# Mutating a minibinder against a Pseudofrankia PPE protein

Our target was a PPE family domain-containing protein from Pseudofrankia.

Target sequence: MSTVSSLPYLGTTANGSSSRQWSQQPGALFAGLAGPAVPAQDTYRAQAELFLQRIHTWLERVTPSIPQVAQFIPPTVVAVELYRARRTQESLAHASSIAMSLQQVIAMNPALPPL

Starting binder sequence: SKRERVKERMKRLLKILGLPVPDDIEEMAEAIREEAEKRGLSEALALKLVRFLFLIARGASSSELEEMLEELEKALDKAIKAAQ

Backbone model:
């Protein structure tokens, strides 16, 4: 029998494939949200919601002090529009990319609040 | 209803901006956001409007929407006065 899938790396696609950045995804955070087995669409929506909520809160907190982070507002708008359109996997991909960029900003500016 | 109260407050914001009033609350929020961007009002206002749309899509309660709307009203008023 044969269906060994090797999915997974998980097809996401990626862009930014620099080897190890995505292994630092907040997947560990989402693993802590233990729940019953959820279909992949519902999982993507829950993850997108969490990322988008954190991104929004962070941007609202930081933009008054560091207006340069407002450059992340248009990509956040795109991720929210994908979420509103029920394109939750795409929304999550956008939100994850934004979160990774913000983590790099925070790493270079330690006085900033965490994401 | 609480949803109607949110709609009525959104209608007031649209009238302040001189915009036609769509029937749907999401369309109202989109129209406000587009006009605010056209006028260059502020990035903070844009972010609050996007958060409002996100809350609607997430199914936030009318109470959550009212709290966000209070912040939106204040931010919009401040931005309009600053821009004239």
């Amino acid at each position: 029998m044969s269906t060994v899938s090797s999915l997974p790396y998980l097809g996401t696609t990626a862009n930014g494939s620099s080897s190890r950045q995505w292994s630092q995804q907040p997947g560990a955070l989402f693993a802590g949200l233990a729940g019953p087995a959820v279909p992949a669409q519902d999982t993507y929506r829950a993850q997108a919601e969490l990322f988008l909520q954190r991104i929004h809160t962070w941007l609202e907190r930081v933009t008054p002090s560091i207006p340069q982070v407002a450059q992340f507002i248009p990509p956040t708008v795109v991720a929210v529009e994908l979420y509103r359109a029920r394109r939750t996997q795409e929304s999550l991909a956008h939100a994850s990319s934004i979160a990774m960029s913000l983590q790099q900003v925070i790493a270079m500016n330690p006085a900033l609040p965490p994401l | 209803s609480k949803r109607e109260r949110v709609k009525e407050r959104m209608k007031r914001l649209l009238k302040i901006l001189g915009l036609p009033v769509p029937d749907d609350i999401e369309e109202m929020a989109e129209a406000i956001r587009e006009e605010a961007e056209k006028r260059g009002l502020s990035e903070a206002l844009a972010l609050k409007l996007v958060r409002f749309l996100f809350l609607i899509a997430r199914g936030a309660s009318s109470s959550e929407l009212e709290e966000m709307l209070e912040e939106l009203e204040k931010a919009l008023d401040k931005a309009i006065k600053a821009a004239q």

Every structure and effect described here was predicted by computation, not measured.

## V to H at position 50, R to L at position 51

The first mutant changed V to H at position 50 and R to L at position 51, and it ranked far worse than the starting design, our initial reference. On binder helix 3, V50 had nestled against the target's H56, V77 and V80, while R51 had formed a salt bridge with target E60. The mutant could not be placed confidently, and either mutation might have been responsible.

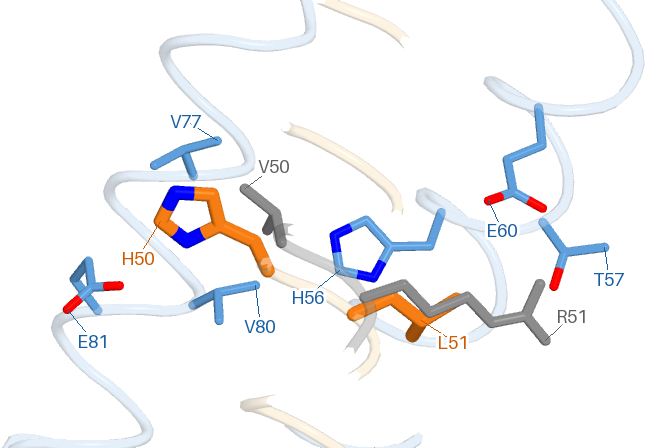
V to H at position 50 and R to L at position 51, with old side chains gray, new ones orange, and target residues including H56, E60, V77 and V80 blue. Dashes in these pictures mark polar contacts in a single prediction; the description keeps to bonds found in a majority of the models.

## E to L at position 43, R to L at position 58

Pairing E to L at position 43 with R to L at position 58 was predicted to weaken binding greatly. On helix 3, E43 had only grazed target I73, whereas R58 had leaned on target E49 and hydrogen-bonded to Q53. The arginine seemed to have more to lose, but no reliable complex emerged to check that against.

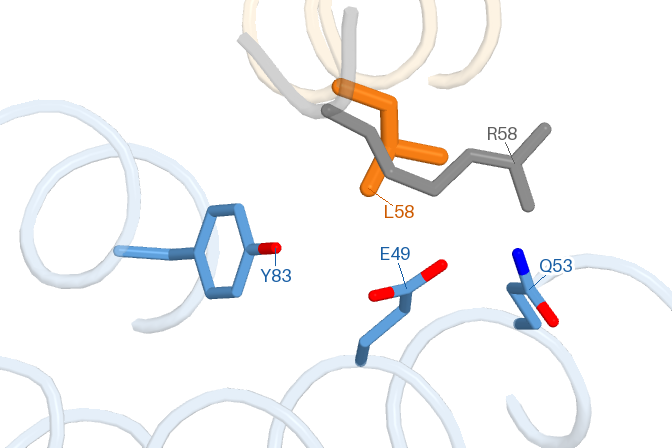
R to L at position 58, beside target E49, Q53 and Y83.

## E to P at position 30, A to V at position 57

Next came E to P at position 30 with A to V at position 57, which ranked far worse. E30, on binder helix 2, had paired with target R84, and binder A57 had rested against target Y83. Proline may have disturbed the helix, or valine crowded the interface. The mutant's placement was too uncertain to tell.

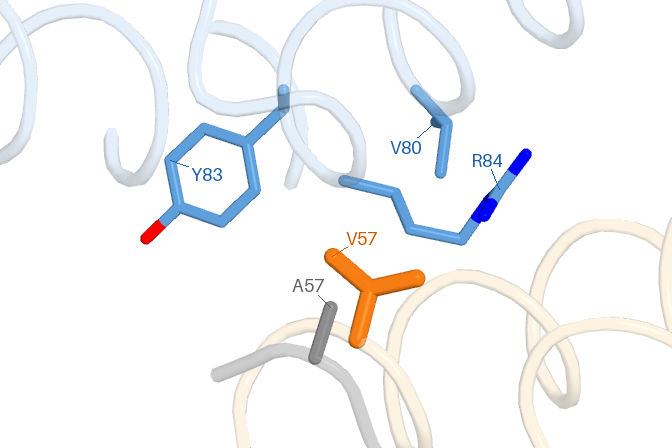
A to V at position 57, near target V80, Y83 and R84.

## F to H at position 54

A single mutation, F to H at position 54, was predicted to weaken binding sharply. From helix 3, the phenylalanine had reached the target's E49, L52, Q53, V80 and Y83. Histidine left no convincing binding arrangement, suggesting that a smaller, more polar ring could not replace this hydrophobic anchor.

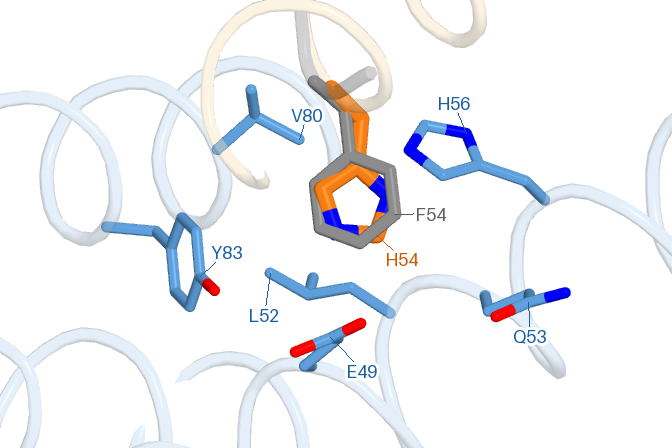
F to H at position 54, among target E49, L52, Q53, V80 and Y83.

## A to M at position 44

With A to M at position 44, the binder ranked far better, and this mutant became the reference. Alanine, early in helix 3, had made no lasting contact. Methionine reached the target's E60, T63 and P64, so its long, flexible side chain probably helped by covering surface that alanine had left unused.

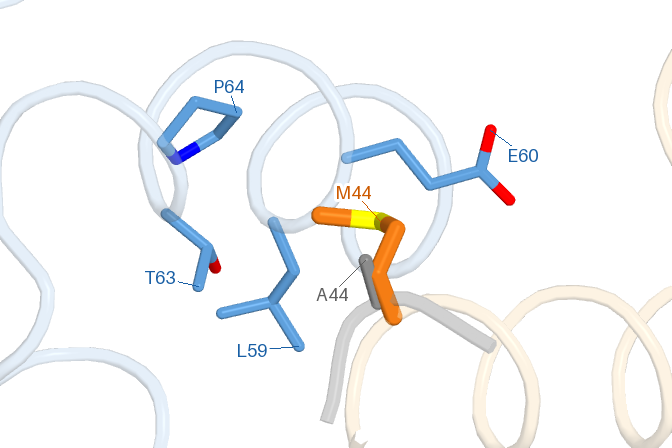
A to M at position 44, with target L59, E60, T63 and P64.

## L to K at position 53

On that background, L to K at position 53 ranked far worse. Leucine, on helix 3, had lain against target R84. Lysine kept that contact and gained a salt bridge to target E81, but brought a positive charge next to R84. Meanwhile, binder E30 and R33 lost their bridges to R84 and E81, respectively. The new charge apparently disrupted more than it supplied.

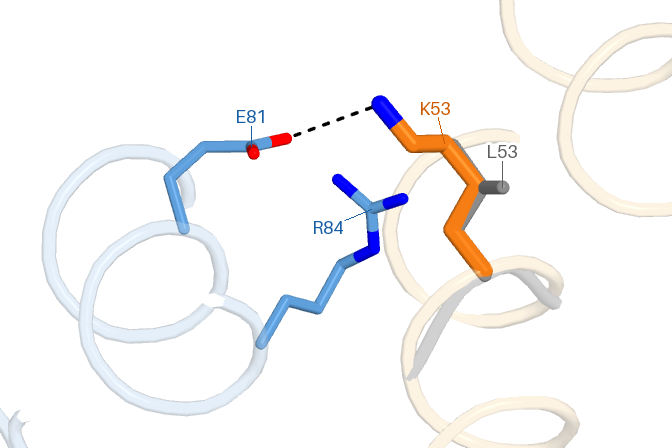
L to K at position 53, beside target E81 and R84.

## V to S at position 50

Changing V to S at position 50 was predicted to strengthen binding, so S50 joined M44 in the reference. Valine had touched the target's V77 and V80. Serine kept the V77 contact and hydrogen-bonded to target H56, while the backbone of binder A57 gained a hydrogen bond to target R45. A small hydroxyl group seemed to suit this spot, where a histidine bordered hydrophobic surface.

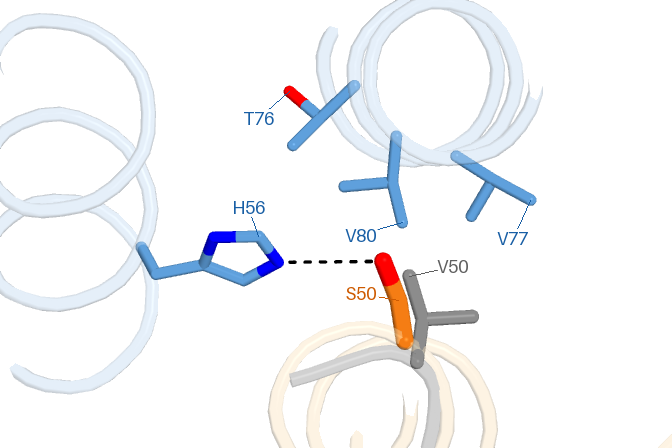
V to S at position 50, with target H56, T76, V77 and V80.

## E to R at position 26

The mutant with E to R at position 26 ranked worse. This helix 2 glutamate had formed a salt bridge with target R84, and arginine put two positive charges together instead, a likely source of repulsion. The hydrogen bond from binder R58 to target Q53 also disappeared.

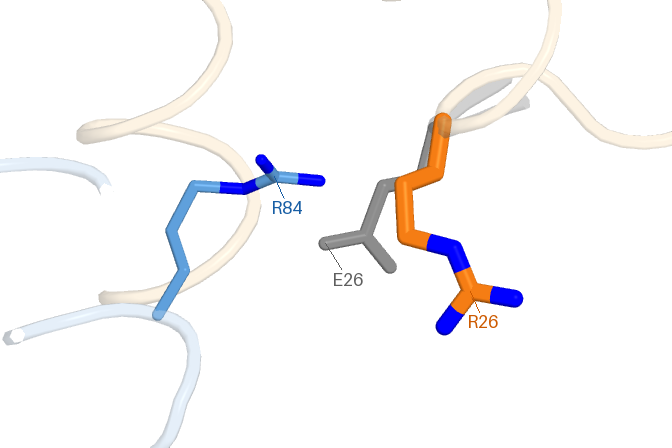
E to R at position 26, next to target R84.

## S to K at position 50, R to P at position 51

Together, S to K at position 50 and R to P at position 51 were predicted to weaken binding severely. S50 had hydrogen-bonded to target H56, and R51 had engaged the target's H56, T57 and E60. No dependable complex was obtained. Lysine may have been too long for the site, and proline may have distorted helix 3.

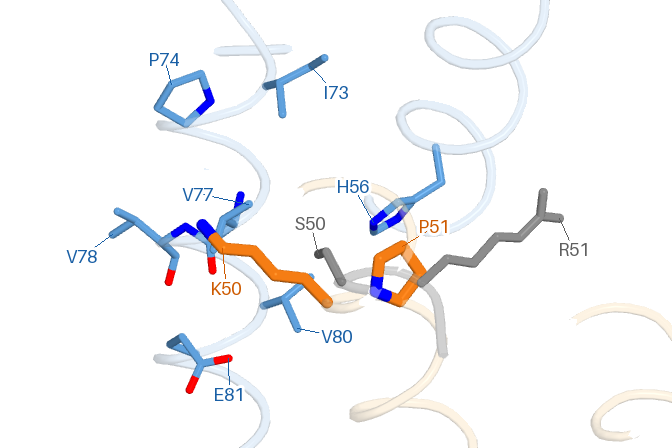
S to K at position 50 and R to P at position 51, overlaid on the reference's pose near target H56, V77 and V80.

## L to N at position 53

Mutating L to N at position 53 left the ranking about the same, and the reference kept its leucine. Where leucine had rested on target R84, asparagine only brushed it and V80. Binder R33 and E43 gained contacts with target V77 and A70, respectively, while binder E26 lost its bridge to R84. This tolerance suggested that lysine's earlier trouble came from its charge or length.

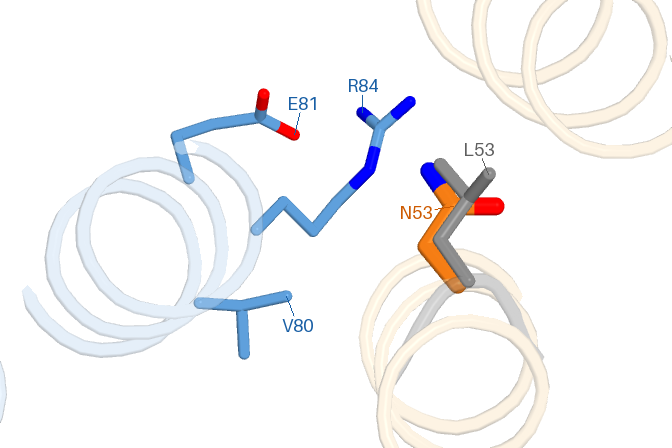
L to N at position 53, near target V80, E81 and R84.

## F to R at position 54

The mutation of F to R at position 54 ranked far worse. The ring had sat among the target's E49, L52, V80 and Y83, and with arginine the binder found no trustworthy placement. As with histidine, a polar replacement seemed ill-suited to this largely hydrophobic patch.

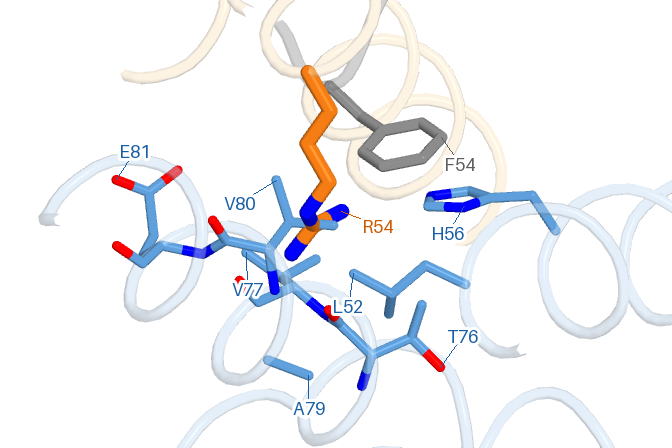
F to R at position 54, overlaid on the reference's pose near target L52, H56, V77 and V80.

## E to R at position 30

Back on helix 2, E to R at position 30 was predicted to weaken binding. Glutamate had lain against target R84 in a salt bridge, whereas arginine merely set a like charge nearby. Echoing position 26, this pointed to repulsion from R84.

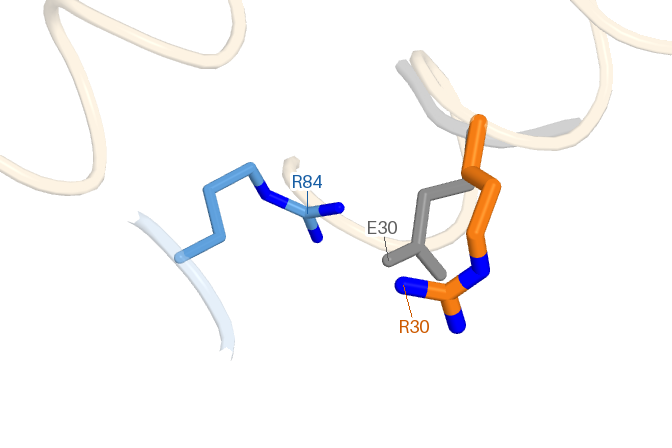
E to R at position 30, beside target R84.

## E to Y at position 26

With E to Y at position 26, the design ranked worse. Tyrosine still touched target R84 but could not form the salt bridge, so contact alone was apparently insufficient. An acidic residue seemed preferable, although the asparagine mutant at position 53 had lost this same bridge without an overall cost.

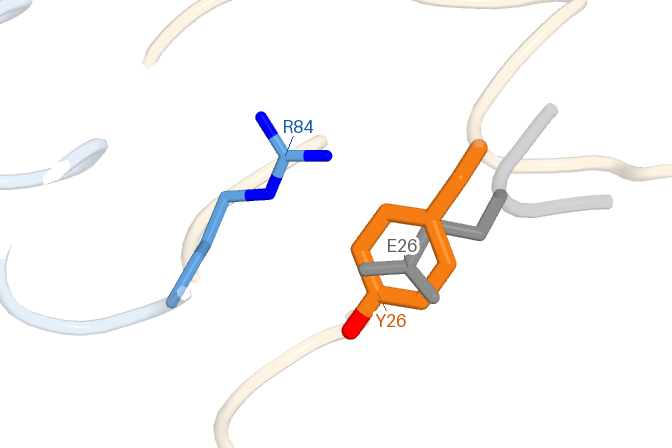
E to Y at position 26, with target R84.

## R to K at position 51

Predicted binding hardly changed with R to K at position 51, and the reference stayed. Lysine preserved the contact with target H56 and the salt bridge to E60, but not the hydrogen bond to T57. The positive charge therefore looked more important than arginine's extra hydrogen bonding.

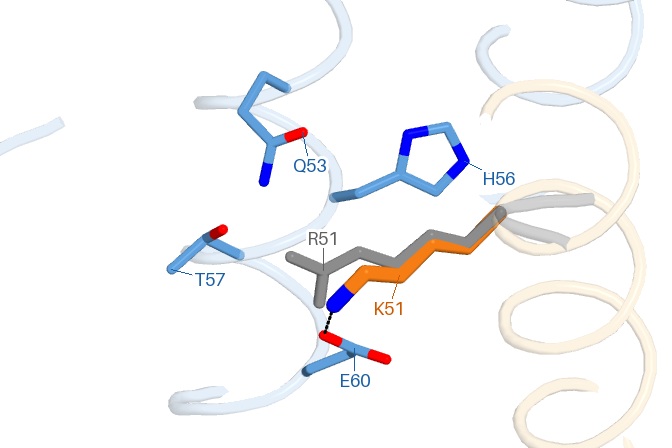
R to K at position 51, among target Q53, H56, T57 and E60.

## A to N at position 57

The mutant carrying A to N at position 57 ranked about level with the reference and was not kept. Late in helix 3, alanine had touched the target's Y83 and R84 and used its backbone to hydrogen-bond to R45. Asparagine engaged the same partners, perhaps explaining the tie. Binder R58 lost its hydrogen bond to target Q53, so that bond appeared dispensable here.

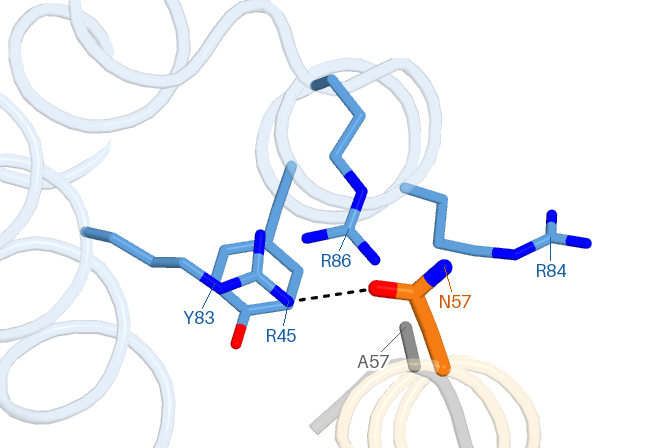
A to N at position 57, near target R45, Y83 and R84.

## E to V at position 43

Changing E to V at position 43 made little difference to predicted binding, so the reference stood. Glutamate had skimmed the target's A70 and I73, and valine settled against I73. Closer hydrophobic contact here was apparently not enough by itself.

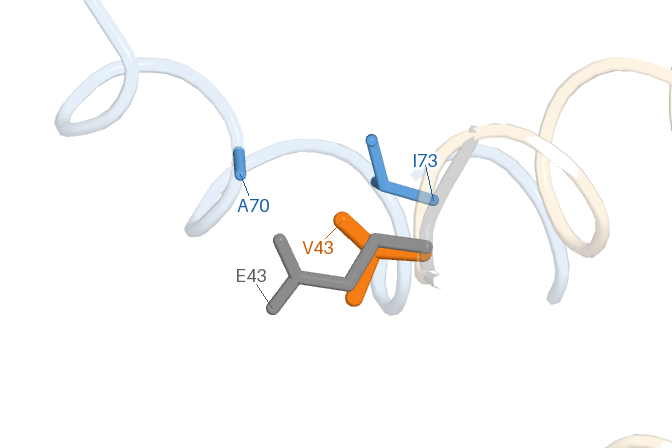
E to V at position 43, beside target A70 and I73.

## L to M at position 47, A to I at position 57

Combining L to M at position 47 with A to I at position 57 ranked far worse. On helix 3, methionine retained leucine's contacts with the target's H56, L59, E60 and I73. Isoleucine still touched target Y83 and R84, but the backbone hydrogen bond to R45 vanished, as did binder R58's bond to target Q53. These modest changes did not clearly explain so large a drop. Both mutants with a beta-branched residue at position 57 fared badly, though neither isolated it.

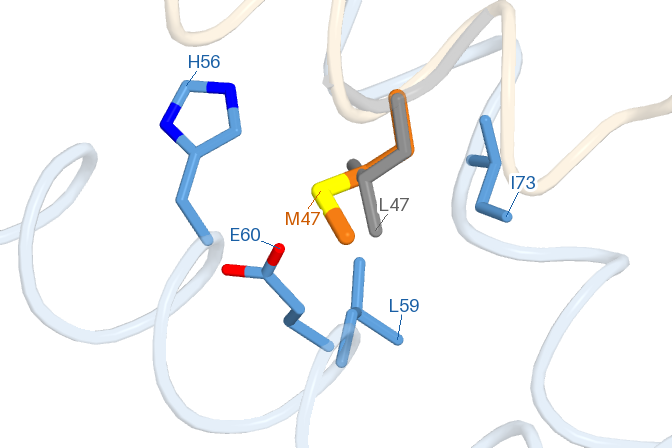
L to M at position 47, among target H56, L59, E60 and I73.

## E to N at position 43, L to I at position 47

The pair of E to N at position 43 and L to I at position 47 was predicted to strengthen binding, and it became the reference. Asparagine sat against the target's A70 and I73, which glutamate had only grazed. Isoleucine kept target L59, E60 and I73 and traded H56 for T63, which binder M44 no longer touched. The backbone of binder R51 also gained a hydrogen bond to target H56. This end of helix 3 may have fitted more snugly, but neither mutation could be credited alone.

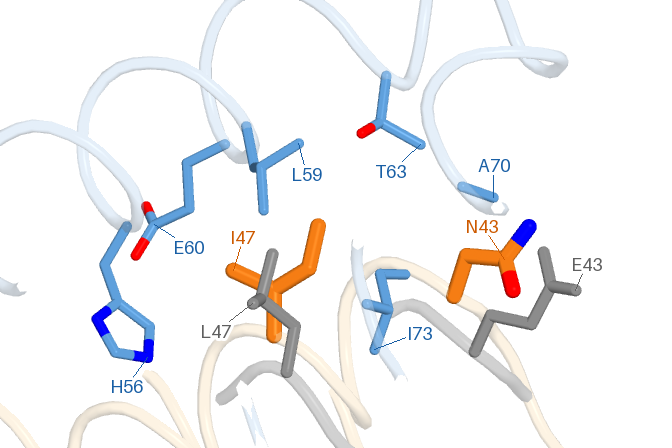
E to N at position 43 and L to I at position 47, with target L59, E60, T63, A70 and I73.

## The resulting design and the target's preferences

That mutant was the best overall and ranked far better than the start. It carried E to N at position 43, A to M at position 44, L to I at position 47 and V to S at position 50.

Final binder sequence: SKRERVKERMKRLLKILGLPVPDDIEEMAEAIREEAEKRGLSNMLAIKLSRFLFLIARGASSSELEEMLEELEKALDKAIKAAQ

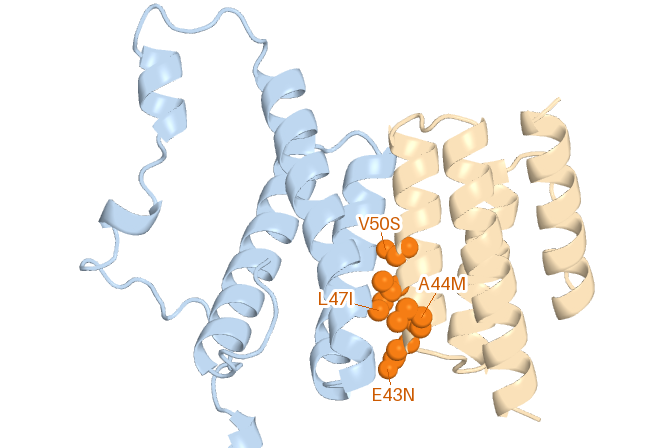
The whole final complex, with the target pale blue, the binder pale orange and side chains that differ from the start as orange spheres.

So what did this target want? Along binder helix 3, the predictions favored hydrophobic side chains: phenylalanine at 54 against target L52, V80 and Y83, methionine at 44 reaching target P64, and isoleucine at 47, introduced with asparagine at 43, against target L59 and I73. Between them, they favored a small hydrogen-bonding serine at 50 for target H56, and accepted either arginine or lysine at 51 for target E60. On helix 2, they preferred glutamates at 26 and 30, facing target R84.

Binder position 43 tolerated valine, and 53 and 57 each tolerated asparagine. What the predictions disfavored was positive charge near target R84, at binder positions 26, 30 or 53, and polar replacements for F54. On the less certain evidence of paired mutations, they also argued against prolines in the contacting helices, bulky residues at 50 and beta-branched residues at 57.